A histidine sits on a helix of the target, a bacterial double-CXXCG motif protein, offering a ring that can both pack against a partner and hydrogen-bond to it. Around it lie small and aliphatic side chains, with loops and charged residues farther out. The binder facing this site is a nanobody of 113 residues. All structures and outcomes described here are computed, and none is measured.

Target sequence: MTRFFHLERGDGERQKGTYKARHKWGLPGVTCPHCHATWASTGFNYPALDLTNHPAAKKLAKAYLEKDFEEFELLCEQLRPLLPPDSPLMPGALFGPLVGTARGPFAAFLQQYGDVVLVRPDALARLHGAGLRGLKGVSTELRFRPKDVEELLELAVEPRGLLHPDCIPRSTQPPCPKCGRHGFSLPKEPVLDAASLPLDLDLMRLRNFAMVLVVTQRFKDAVEQLELDGLSFRELPVR

Starting nanobody: QVQLQESGGGLVQPGGSLRLSCAASGTTFSILVMGWYRQAPGKERELVASINSRGRTIYAESVEGRFTISRDNVKNTLYLQMNSLKPEDTAMYYCRDWLYESWGQGTQVTVSS

Numbering runs sequentially along each chain and follows no antibody scheme. The histidine is the target's His128, which at the outset hydrogen-bonds to the nanobody's framework Tyr37. From CDR3, Trp98 lies against this helix, while Leu99 and Glu101 meet the adjoining target loop. CDR2 faces the target's Pro121, Ser139 and Glu151. Each round mutates the working design, the best one so far.

Round 1 changes Ser53 to Pro and Ile58 to Thr, both in CDR2, and as I read the prediction, this is a heavy loss for binding. Ser53 hydrogen-bonds to the target's Ser139 through both side chain and backbone, and Ile58 rests on the target's Pro121 and Asp122. Proline has no hydroxyl or backbone NH and restricts the loop, while threonine offers less nonpolar surface. Either could matter, but the variant has no reliable pose to inspect, and it is dropped.

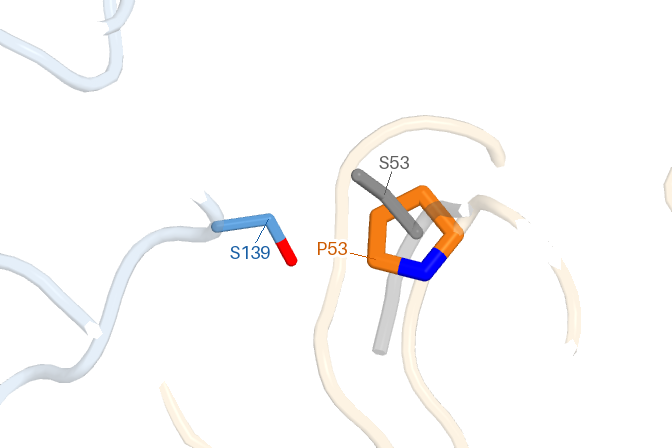
Ser53 to Pro beside the target's Ser139, with the old side chain gray, the new one orange and target residues blue. The close-ups each come from a single predicted structure, whose polar contacts are dashed; a bond that most other predictions lack is treated as absent in the text.

Round 2 sets Val33 to Leu, Leu99 to Lys and Glu101 to Asp against the working design, and the predicted advantage goes to the working design by a wide margin. Val33, in CDR1, touches the target's Val138 and Leu153, where leucine would need more room. Leu99 lies on the target's Ala48 and Lys136, so lysine would bring like charges together. Aspartate may be too short to keep Glu101's hydrogen bond to the backbone of the target's Gly134. With no dependable placement of the variant, these remain inferences.

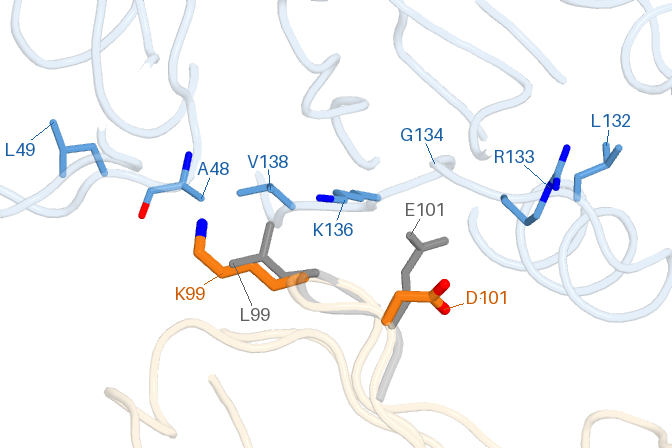
Glu101 to Asp and Leu99 to Lys, overlaid on the earlier pose near the target's Ala48, Gly134 and Lys136.

In round 3, Leu99 to Ser appears by calculation to compromise binding severely. No convincing complex forms, and this time a single mutation is responsible. Leucine covers the methyl group of the target's Ala48 and packs against Lys136, whose side chain is hydrocarbon up to its charged tip. A small, polar serine probably cannot supply that cover. Leu99 stays.

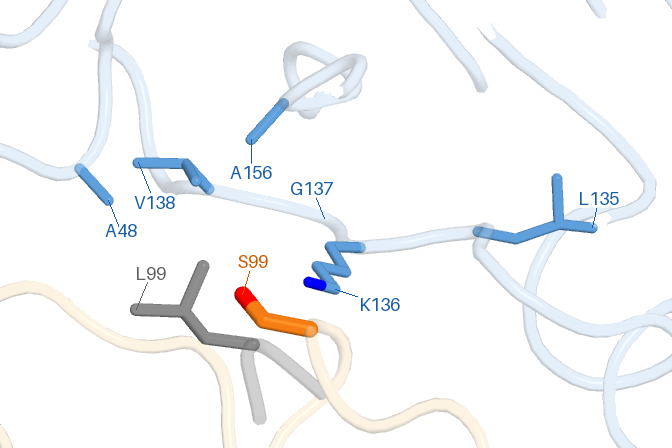
Leu99 to Ser among the target's Ala48, Lys136 and Val138.

Introduced together in round 4, Asn52 to Thr, Ser53 to Gly and Trp98 to Met are a predicted improvement for binding. Thr52 keeps asparagine's hydrogen bond to the target's Glu151 and packs on Pro121 and Glu151 instead of Ser139. Gly53 gives up the hydrogen bonds to Ser139 and only grazes it. Met98 retains tryptophan's contacts with the target's Leu124, Ala125 and His128 and its backbone pairing with Gly137, but lets go of Pro121 and Leu153.

Elsewhere, the binder's Tyr37 gains a hydrogen bond to the backbone of the target's Ala125 and contact with Gly129, and its Arg54 reaches Glu151, while its Val33 leaves Val138. The slimmer methionine may let the nanobody settle against the helix, although no mutation can be credited alone. All three enter the working design.

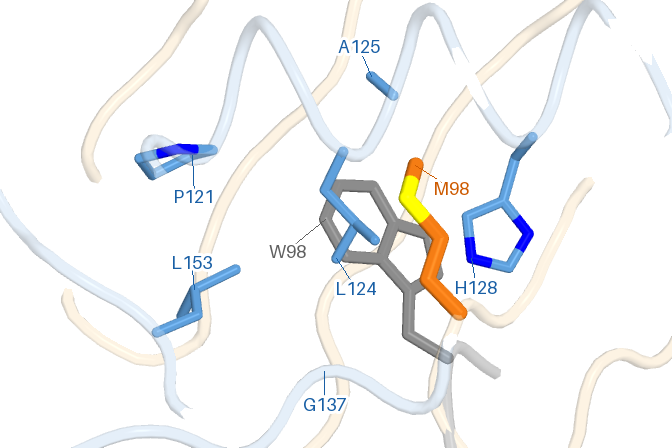
Trp98 to Met beside the target's Leu124, Ala125, His128 and Gly137.

Round 5 changes Arg54 to Tyr and Ile58 to Asn, and the computed effect on binding is strongly detrimental. In the working design, Arg54 hydrogen-bonds to the backbone of the target's Leu142 and lies against Glu151, a setting suited to a long, positive side chain. Tyrosine lacks that charge and flexibility. Asparagine removes isoleucine's nonpolar contact with the target's Pro121 and Asp122, but the variant's pose is too uncertain to divide the blame. Neither is kept.

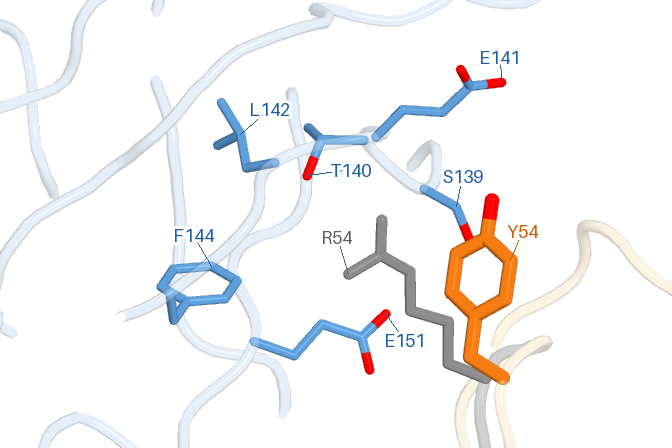
Arg54 to Tyr, overlaid on the earlier pose near the target's Leu142, Phe144 and Glu151.

Round 6 brings Thr52 to Glu and Ile58 to Val, which I read as a large predicted loss for binding. Thr52 donates a hydrogen bond to the target's Glu151, and glutamate would replace that donor with a repelling carboxylate. Valine only trims the side chain facing the target's Pro121 and Asp122. Repulsion is the more obvious suspect, though no trustworthy pose confirms it, and the pair is discarded.

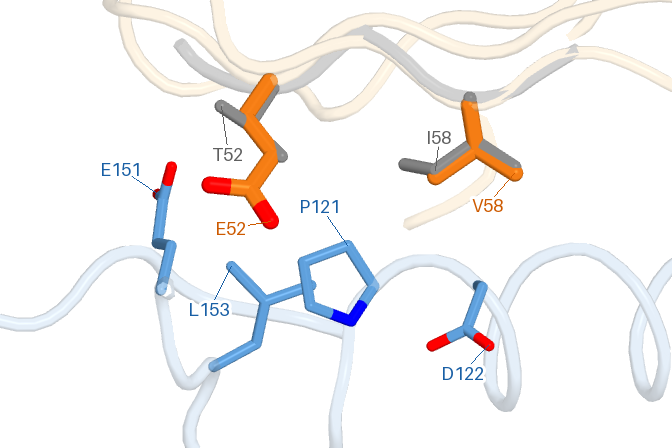
Thr52 to Glu and Ile58 to Val, overlaid on the earlier pose near the target's Pro121, Asp122 and Glu151.

Round 7 compares Val33 to Thr, Ile58 to Val and Leu99 to Pro with the working design, which holds a large predicted advantage. Threonine puts a hydroxyl where valine meets the target's Leu153, and position 58 is again shortened. Proline withdraws leucine's reach toward the target's Ala48 and Lys136 and constrains the backbone next to Met98's pairing with Gly137. The variant cannot be placed with confidence, so the individual costs are unknown.

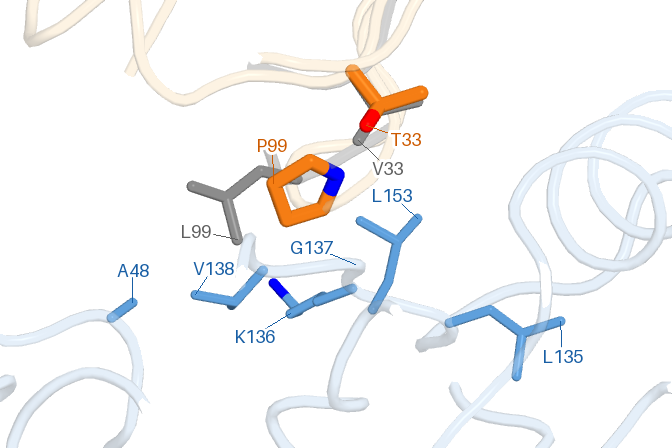
Leu99 to Pro and Val33 to Thr, overlaid on the earlier pose near the target's Ala48, Lys136 and Leu153.

In round 8, Ile31 to Leu and Leu99 to Gly appear in the model to weaken binding, and the pose shifts. Ile31, in CDR1, only brushes the target's Ser139, whereas Leu31 packs on Ala48 and Asp50 and makes backbone hydrogen bonds with Ser139. The binder's Thr28 also reaches Ala48, and its Val33 pairs with Gly137. Gly99, however, leaves Ala48 and scarcely meets Gly134 and Lys136.

At the target's helix, the binder's Tyr37 loses its hold on Ala125 and Gly129, and its Arg96 loses a hydrogen bond to His128. The new CDR1 contacts may help preserve a pose without leucine at 99, but they seem not to repay these losses. The working design stands.

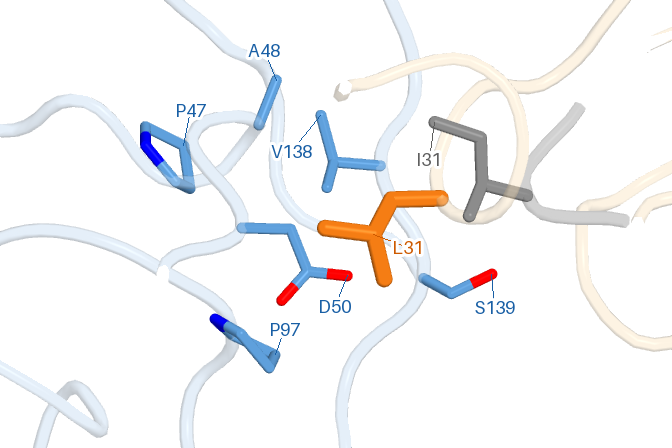
Ile31 to Leu near the target's Ala48, Asp50 and Ser139.

Introduced alone in round 9, Ile58 to Asp is a predicted improvement for binding. Isoleucine packs on the target's Pro121 and Asp122. Aspartate keeps only the contact with Asp122, placing two negative charges close together, so the contacts do not explain the gain. The mutation is carried forward, and it shows that the earlier losses involving position 58 need not reflect a requirement for isoleucine.

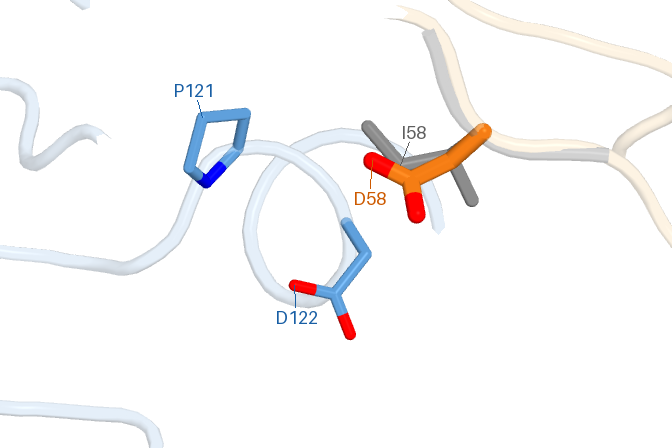
Ile58 to Asp next to the target's Pro121 and Asp122.

Round 10 changes Arg54 to Thr and Glu101 to Trp, with a sharply detrimental effect on predicted binding. Arg54 now hydrogen-bonds to the backbone of the target's Thr140 and still lies on Glu151, a span threonine is unlikely to cover. Glu101 nestles among the target's His128, Arg133, Gly134 and Lys136, hydrogen-bonding to the backbone of Gly134 and Leu135. A bulky indole cannot accept hydrogen bonds as a carboxylate does. No credible pose emerges, and both are set aside.

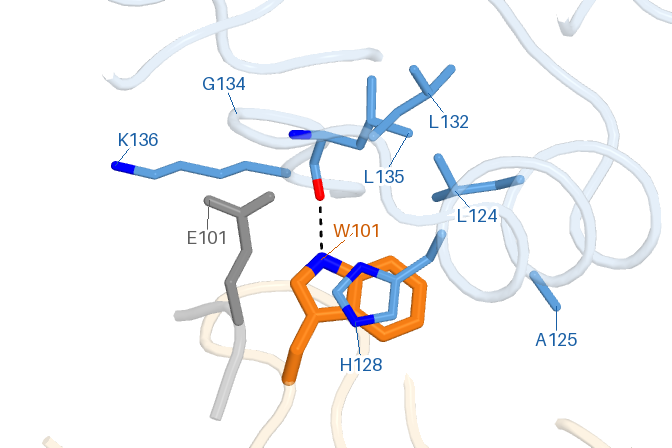
Glu101 to Trp among the target's His128, Gly134, Leu135 and Lys136.

Round 11 combines Val33 to Phe, Leu99 to Asp and Glu101 to Asn, and to my eye the prediction is a major loss for binding. Phenylalanine may crowd the target's Leu153. Aspartate could in principle attract the target's Lys136, but it sacrifices leucine's nonpolar packing there. Asparagine is shorter than glutamate and uncharged, probably a poorer partner for the backbone of the target's Gly134 and Leu135. The modelled complex is too doubtful to separate these effects, and none is adopted.

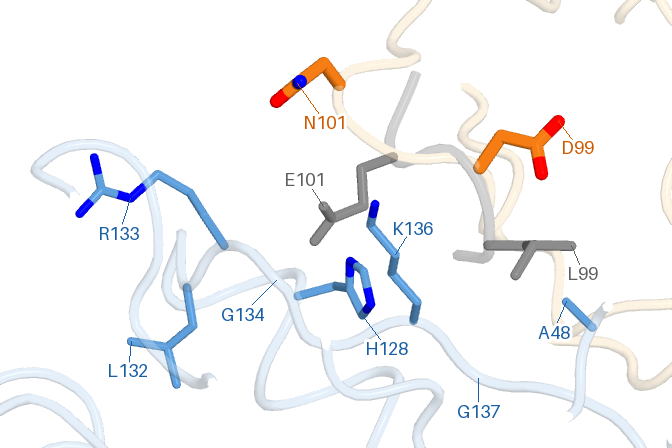
Glu101 to Asn and Leu99 to Asp, overlaid on the earlier pose near the target's Arg133, Gly134 and Lys136.

Round 12 weighs Thr52 to Asn and Met98 to Trp against the working design, and the predicted advantage lies heavily with the working design. The mutations replace threonine's contacts with the target's Pro121 and Glu151, and methionine's with the helix, by restoring the starting residues. Those residues supported a pose originally, yet alongside Gly53 and Asp58 they yield no reliable one. Their fit apparently depends on their neighbors. Thr52 and Met98 remain.

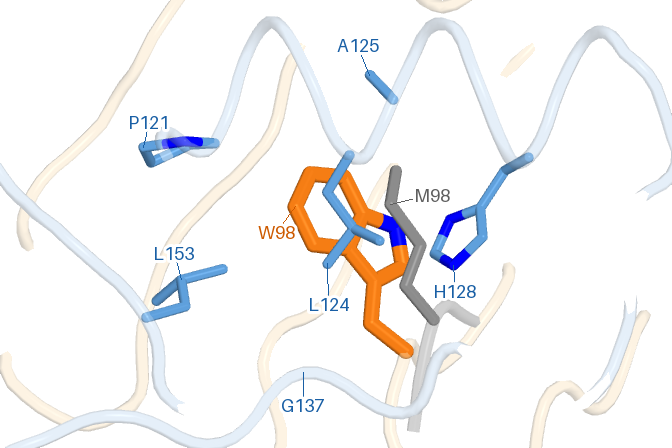
Met98 to Trp beside the target's Pro121, Leu124, Ala125 and His128.

In round 13, Arg54 to His, Met98 to Asp and Glu101 to Tyr appear by calculation to compromise binding badly. Histidine has less reach than arginine toward the target's Thr140 and Glu151. Aspartate would press a charge against the target's Leu124 and Ala125, and tyrosine removes the carboxylate facing the backbone of Gly134 and Leu135. Any of these could account for the lack of a well-defined complex, and the working design is unchanged.

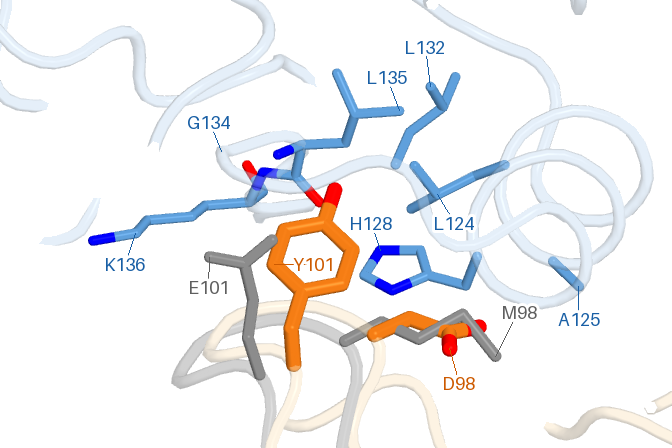
Glu101 to Tyr and Met98 to Asp, overlaid on the earlier pose near the target's Leu124, His128 and Gly134.

Introduced in round 14, Arg96 to His and Leu99 to Phe, both in CDR3, are a predicted improvement for binding. His96 preserves arginine's hydrogen bond to the target's His128 and adds packing against it. Leu99 by this stage contacts only the target's Lys136, whereas Phe99 spans Ala48, Lys136 and Val138. The binder's Glu101 gains a salt bridge with Arg133 while giving up packing on Gly134 and Lys136. Fuller coverage by the two rings plausibly helps, though their shares are not separable. Both are kept.

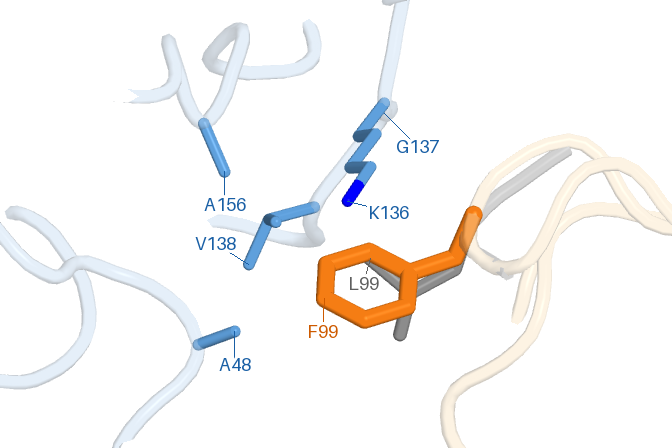
Leu99 to Phe against the target's Ala48, Lys136 and Val138.

The resulting design is the best of the series, with a confidently modelled interface and predicted binding far better than at the start. It carries Thr52, Gly53, Asp58, His96, Met98 and Phe99.

Final nanobody: QVQLQESGGGLVQPGGSLRLSCAASGTTFSILVMGWYRQAPGKERELVASITGRGRTDYAESVEGRFTISRDNVKNTLYLQMNSLKPEDTAMYYCHDMFYESWGQGTQVTVSS

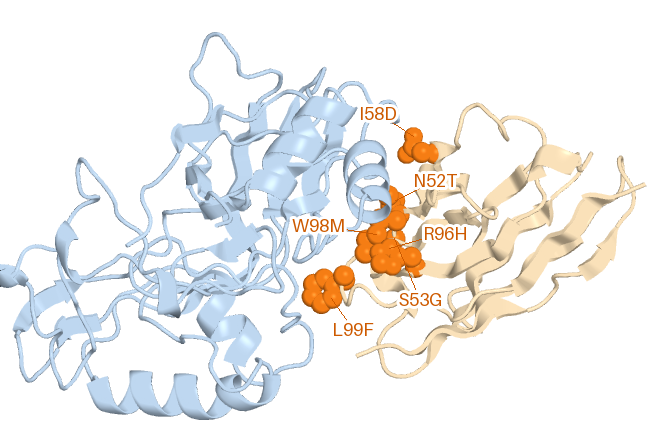
The whole final complex, with the target pale blue, the binder pale orange and side chains that differ from the start as orange spheres.

The predictions favor a binder that surrounds the target's His128 helix, with Tyr37 and His96 supplying both hydrogen bonds and packing, Leu47 resting on Ala125, and a flexible, nonpolar Met98 whose backbone pairs with Gly137. Position 99 does best with a large hydrophobic side chain over the target's Ala48, Lys136 and Val138. Glutamate at 101 suits the target's Arg133 and the loop backbone beyond it, and a compact valine at 33 suits Leu153. In CDR2, the favored partners for the target's Glu151 are a small hydrogen-bond donor, Thr52, and the long, positive Arg54. Asp58 is favored too, although its contacts do not say why.

The clearest thing to avoid is a small, polar residue at 99. Acids at 52 or 98, and replacements for Val33, Arg54 or Glu101, also accompany large predicted losses, but only in combination with other mutations, so those cautions are less certain.